The target is the bacterial pyrophosphatase PpaX: MKLVLFDCDGTLVDSQHVIVAAMTRAFARAELALPPREAVLGIVGLSLVEAMRRLGDDDPHFPAERLADLYREAFRELRTEPGFFEPLFPGVRGVLDKLSAREDVLLGIATGKSQRGVAAVLGHHGLDGRFVTIQTADDAPSKPHPAMVLQAMAATGVHAEDTVLIGDTSFDMVMARAAGARAIGVTWGYHPRETLRQSGAERLVSDADTLVGVIDEMWEPVA

The starting minibinder: SYKFSASHFDNPKWLKQWMKYPPKLQKELAELQKNGGSVKEAIELWEKYYDAFEKLAEKKFKK

Computed backbone of the complex, before any changes:
Amino acid sequence: MKLVLFDCDGTLVDSQHVIVAAMTRAFARAELALPPREAVLGIVGLSLVEAMRRLGDDDPHFPAERLADLYREAFRELRTEPGFFEPLFPGVRGVLDKLSAREDVLLGIATGKSQRGVAAVLGHHGLDGRFVTIQTADDAPSKPHPAMVLQAMAATGVHAEDTVLIGDTSFDMVMARAAGARAIGVTWGYHPRETLRQSGAERLVSDADTLVGVIDEMWEPVA
Amino acid sequence: SYKFSASHFDNPKWLKQWMKYPPKLQKELAELQKNGGSVKEAIELWEKYYDAFEKLAEKKFKK
């Protein structure tokens, strides 16, 4: 039995537009200049308050907690507006379909989103019931703490050598390796490939259509 | 007040040092799991390693 864990933002769903839109509103309401797009997307995966502290370079006068509240409000507003857009990345649905058809594979999620946030994404895309374990910011310490992966392995009874995390950030790679699990970095998300390599990705994938094959290669014994 | 700081894993020099540390931790986590250790015990083991590494990293990166 194998366990394949997915990050959500930047791995399954292309959330970049809604994240940047919510940050834009939050910073505007706080009367602050929005950081560069790359900096905004680079902190995705951290807890929200920690992410805001990072964007403020740990300046004690930077209103990280206020920005977090404003971001939550802005995201809730955006979710109900016309033009809300959080698609699956190209090829991701096919990956999930192929893996779901396998009797030897269990699917899970390890995400900085809340349980409610994950449920909204899954419902929107018709993915309810695909994932046997869903580990979130509600259930565990923030990435890169290994708790999400450790809890997912315990919930399924799958050992670390048979567990792989698919993610797009250094936070994912460090988390997976800290738990003793395998790590695959996808290059279509928010962190650059060199960051993924340096943080412990065993393989890098740039085309979702190749991901199932890369996963299968990782289970093969080294000769 | 939050002990764990994710900002350290964003520093290339800090991250490079941390990545040398996980093989021993991974081996001990695997042993704990085989012996029926709980998730709570696994988390406590990881946090003990992180705390020890943090102290070492502070000495190494402080001048």

All structures and outcomes here are a model's predictions, and none was measured.

We began in the binder's second helix, changing glutamine 26 to leucine. The glutamine had hydrogen-bonded to the backbone of target Arg177 and rested against target Gly180. My read on this change was probably no real difference in predicted affinity. Leucine kept the Gly180 contact but could not make the hydrogen bond, which suggested that the bond contributed little. The starting sequence remained the working design.

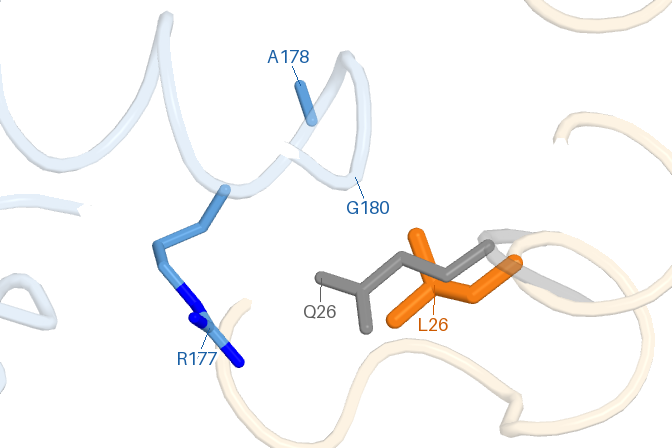
Glutamine 26 to leucine, with the old side chain in gray, the new one in orange, and target Arg177, Ala178 and Gly180 in blue. These views use one predicted model apiece and draw its polar contacts as dashes; the discussion ignores those that don't recur across predictions.

In the third helix, the next variant changed tryptophan 46 to leucine. The tryptophan had lain against target His145, Pro146 and Ala178. Predicted affinity for the target worsened sharply, and Trp46 stayed. The variant could not be placed reliably on the target, but leucine was probably too small to cover the surface that the broad indole ring had spanned.

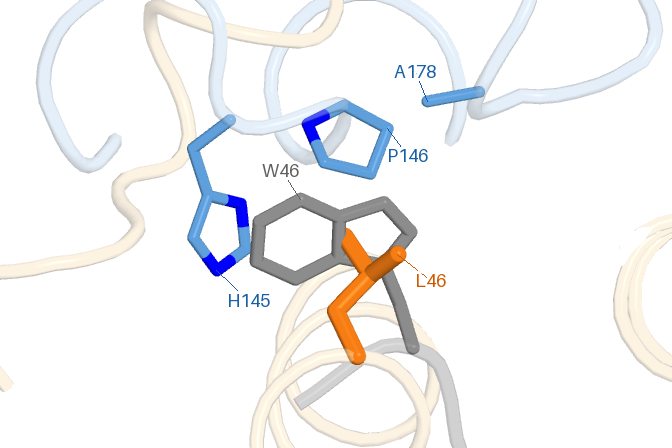
Tryptophan 46 to leucine, overlaid on the earlier design's pose, with target His145, Pro146 and Ala178.

Then came leucine 25 to phenylalanine, at a second-helix position that had only grazed target Ala178. With this change, the binder was expected to grip the target worse, so Leu25 was retained. No dependable pose emerged to explain why, although the larger, stiffer ring may have disturbed the binder's own packing.

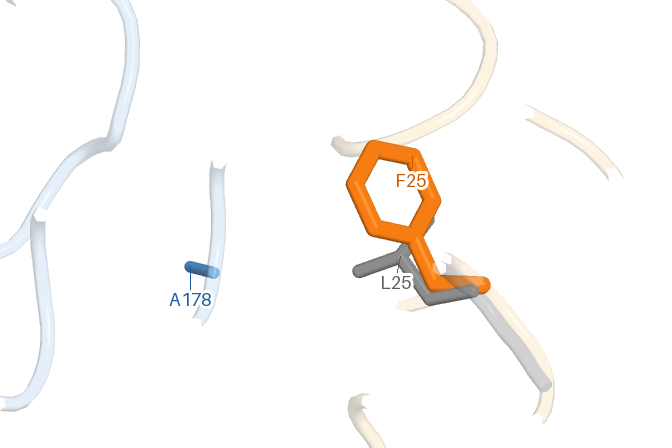
Leucine 25 to phenylalanine, beside target Ala178.

In the first helix, we changed aspartate 10 to glutamine. The aspartate had leaned on target Arg54 and formed a salt bridge with it. Computed affinity increased relative to the working design, and this variant took its place. Glutamine still met Arg54, now through a hydrogen bond, and also reached target Phe171. A longer, neutral side chain seemed to suit this partly aromatic patch better than a short, charged one.

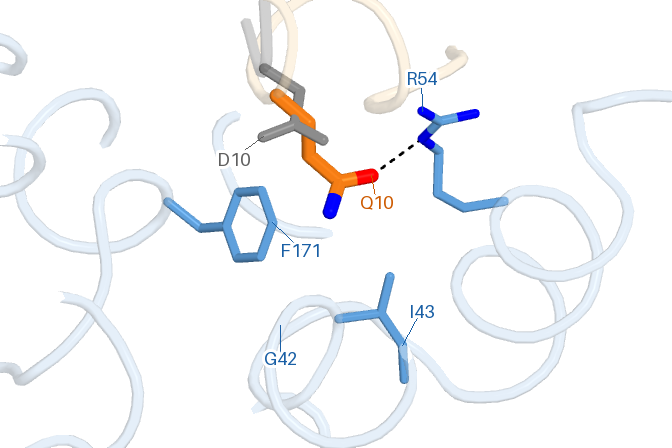
Aspartate 10 to glutamine, with target Gly42, Ile43, Arg54 and Phe171.

The next variant paired phenylalanine 4 to isoleucine with tryptophan 46 to leucine. Phe4, in the binder's opening loop, had touched target Pro144 and His145, while Trp46 covered target His145, Pro146 and Ala178. After both changes, the binder showed a large predicted loss in affinity relative to the working design, and neither was kept. Its placement was uncertain. Since Leu46 alone had already been very costly, the part played by Ile4 could not be judged.

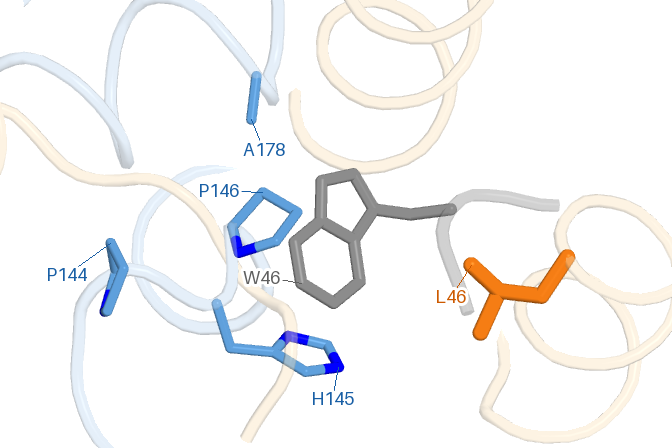
Tryptophan 46 to leucine in the paired variant, overlaid on the earlier design's pose, with target Pro144, His145, Pro146 and Ala178.

Back in the second helix, we changed tryptophan 18 to leucine, where the ring had just brushed target Val174. Judged against the working design, this conferred diminished binding in the model, and it was dropped. Leucine actually settled against Val174, but binder Ala6 and Ser7 lost hydrogen bonds to target Glu50 and Asp58. The tryptophan may have helped position the first helix while making little contact itself.

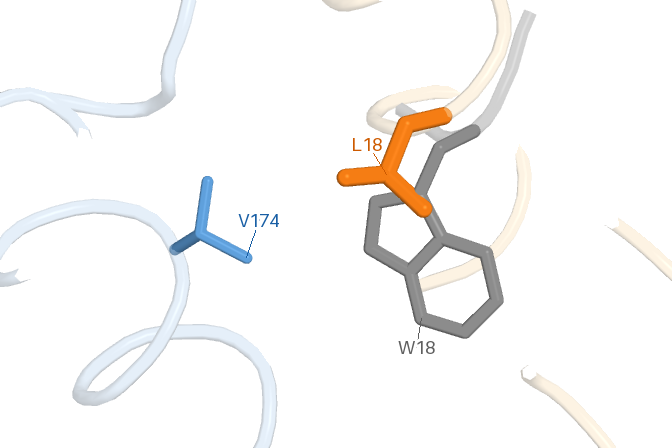
Tryptophan 18 to leucine, beside target Val174.

Next was phenylalanine 9 to tryptophan, in the first helix, where the old ring sat against target Pro144 and Val174. I read this one as a probable gain in predicted affinity, and it joined Gln10 in the working design. Tryptophan kept both contacts and added target Phe171, while its backbone hydrogen-bonded to target Ser170. The larger ring plausibly filled this nonpolar patch more fully, though neighbouring contacts shifted too.

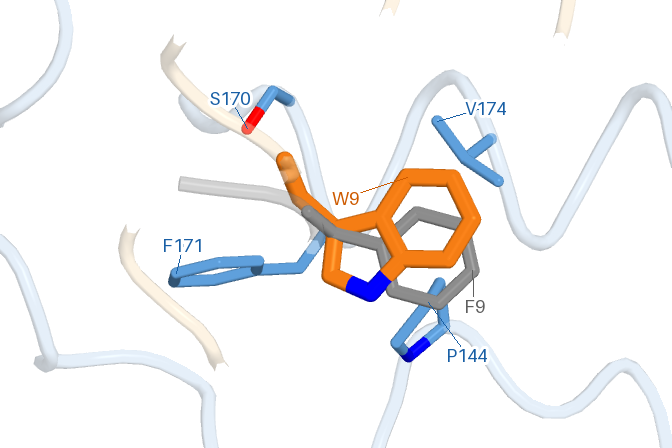
Phenylalanine 9 to tryptophan, with target Pro144, Ser170, Phe171 and Val174.

At the binder's C-terminus, we changed lysine 63 to asparagine. The lysine had no lasting contact with the target. Modelled affinity was maintained, and the working design stayed as it was. Asparagine found no steady partner either, as one might expect for a tail outside the interface.

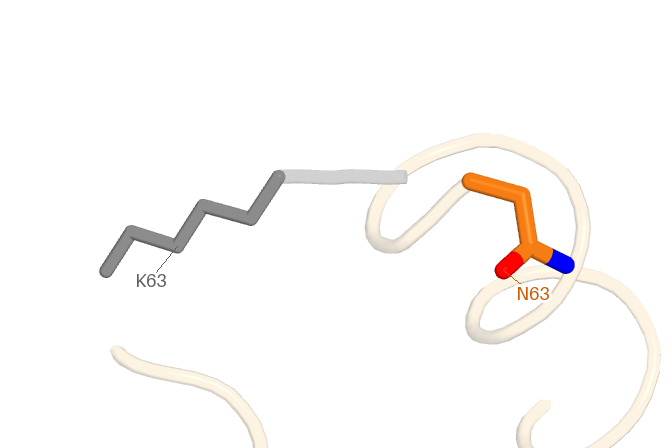
Lysine 63 to asparagine, with the old binder overlaid on the new pose and no target residue near enough to draw.

Another variant changed proline 22 to leucine in the second helix, where the proline had scarcely reached target Arg177. With leucine there, the binder was predicted to grip the target far better, and this became the working design. Leu22 lay against Arg177, whose long side chain offers nonpolar surface as well as charge. Replacing proline also restores a backbone amide hydrogen, so both closer packing and a steadier helix may have contributed.

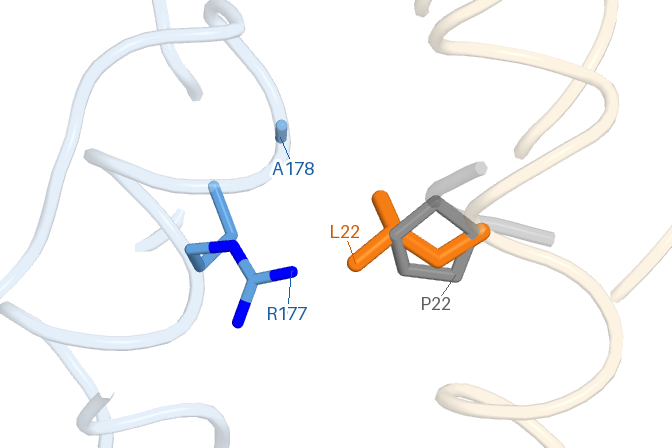
Proline 22 to leucine, beside target Arg177 and Ala178.

Two changes then came together, glutamine 10 to methionine and tryptophan 14 to phenylalanine. By now binder Gln10 rested against target His191 and Thr195, while Trp14, in the second helix, had no steady target partner. With the working design as reference, computed affinity increased, and both changes were carried forward. Met10 touched target Phe171 and His191, and Phe14 stayed out of contact. Flexible, nonpolar methionine often suits aromatic neighbours, but Phe14 might have acted through the binder's fold, so neither could take the credit alone.

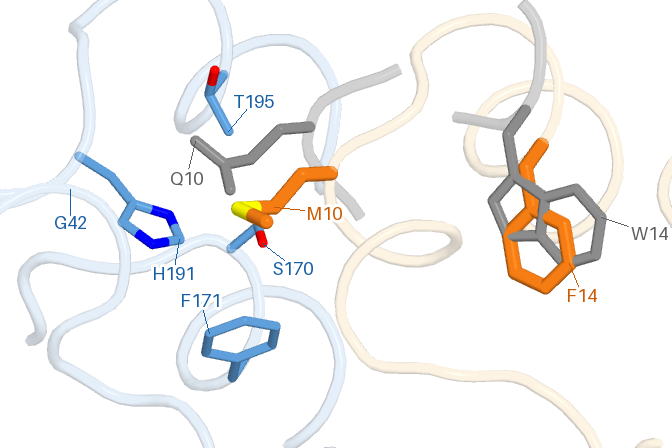
Glutamine 10 to methionine and tryptophan 14 to phenylalanine, with target residues including Phe171, His191 and Thr195.

Further along the second helix, we changed leucine 29 to glutamine. The leucine had nestled against target Ala179. Afterwards the binder showed a predicted loss in affinity relative to the working design, which kept Leu29. Glutamine still touched Ala179 and even added a hydrogen bond to the backbone of target Ala178. That bond probably did not repay the cost of stripping water from an amide at a nonpolar spot.

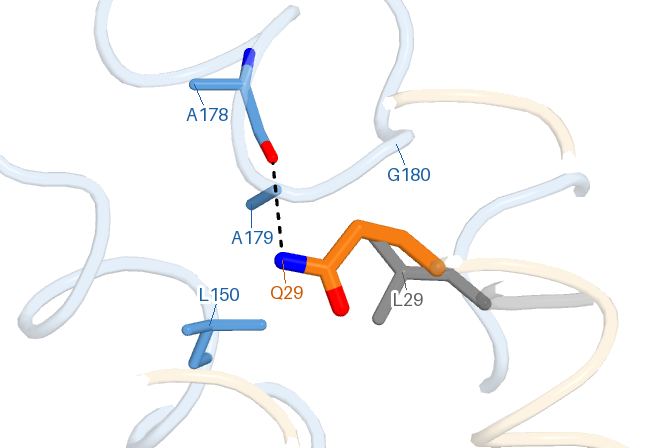
Leucine 29 to glutamine, with target Leu150, Ala178, Ala179 and Gly180.

We returned to the first helix for alanine 6 to leucine. The alanine's methyl group had sat against target Leu46 and Phe171. Compared with the working design, the change conferred weaker predicted binding and was set aside. Leucine kept Phe171 but traded target Leu46 for Gly42 and Ile43. The extra bulk may have nudged this end of the binder out of a closer fit.

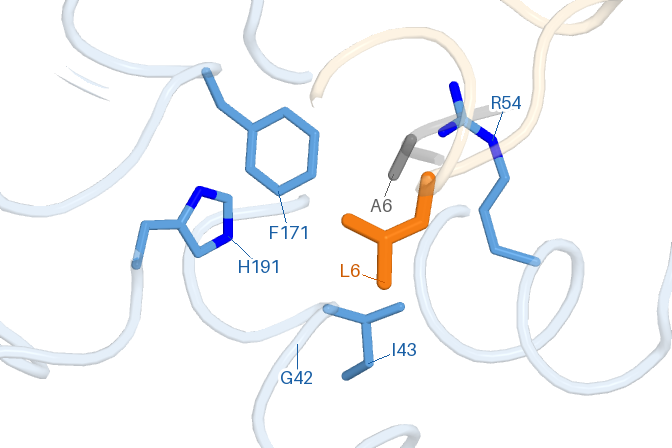
Alanine 6 to leucine, with the old binder overlaid on the new pose and target residues including Gly42, Ile43 and Phe171.

In the third helix came leucine 56 to glutamate, at a position with no persistent target contact. My reading of the prediction was that affinity probably did not really differ, and Leu56 remained. Glutamate also stayed clear of the target, which likely explained why a charge was tolerated.

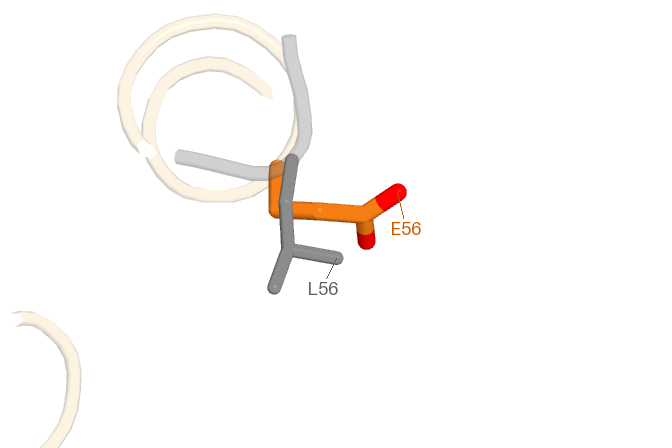
Leucine 56 to glutamate, with no target residue near enough to draw.

Another pairing combined tyrosine 2 to leucine, in the opening loop, with isoleucine 43 to tryptophan, in the third helix. Both old residues had touched target His145. Predicted affinity worsened, and neither change was adopted. Binder Leu2 met target Glu50 and Pro144, with backbone hydrogen bonds to Glu50 and Arg54, while binder Trp43 spread over target Pro141, His145 and Ala147. Meanwhile binder Gln33 lost its bond to target Ala160, and binder Val39 lost touch with target Gln151. The new contacts may have come at the expense of the fit elsewhere, but neither change was tested alone.

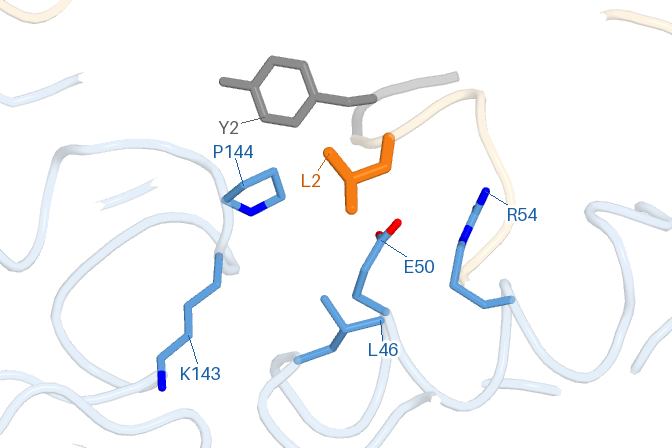
Tyrosine 2 to leucine, with the old binder overlaid on the new pose and target residues including Glu50, Arg54 and Pro144.

We also changed leucine 22 to serine, at the second-helix position that lay against target Arg177. With serine, the binder was expected to grip the target far worse, so Leu22 stayed. Serine made no steady target contact, and binder Gln33 lost its bond to target Ala160. Serine has the backbone amide hydrogen that proline lacks, so simply removing proline seemed insufficient. Leucine's nonpolar reach, perhaps with its stronger preference for helices, best accounted for all three residues.

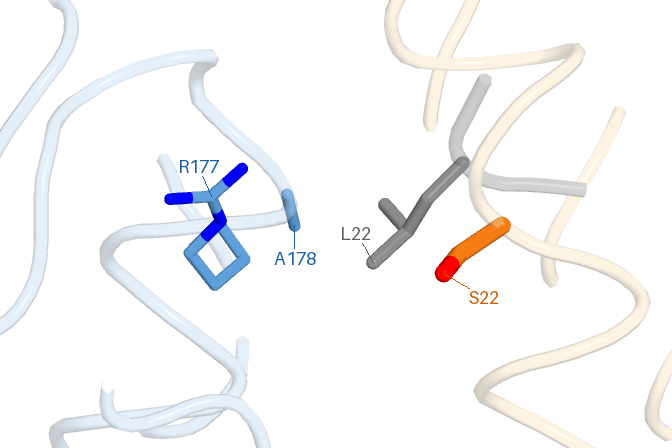
Leucine 22 to serine, beside target Arg177 and Ala178.

The best design overall differed from the start by carrying Trp9, Met10, Phe14 and Leu22, and was predicted to bind far better, with a confidently modelled interface: SYKFSASHWMNPKFLKQWMKYLPKLQKELAELQKNGGSVKEAIELWEKYYDAFEKLAEKKFKK

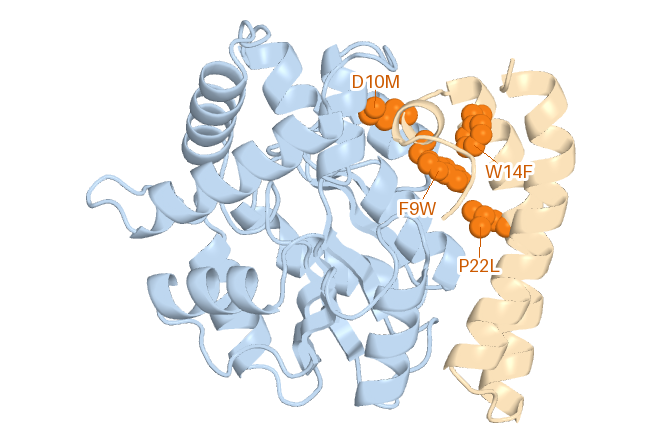
The whole final complex, with the target in pale blue, the binder in pale orange, and side chains that differ from the start as orange spheres.

So what did this target want from a binder? In the first helix, the predictions favored a small residue at position 6, a large aromatic at 9 against target Pro144, Phe171 and Val174, and a long, uncharged side chain at 10 near target Phe171 and His191. In the second, they favored leucines at 22 and 29, against target Arg177 and Ala179, with binder Trp18 and Leu25 left in place despite their light contacts. In the third, they strongly favored tryptophan at 46 over target His145 and Pro146. Binder positions 26, 56 and 63 tolerated the changes tried.

The predictions argued against proline or serine at 22, a smaller side chain at 46, a polar one at 29, and added bulk at 6 or 25. On the whole, they favored well-fitted nonpolar contacts over extra hydrogen bonds.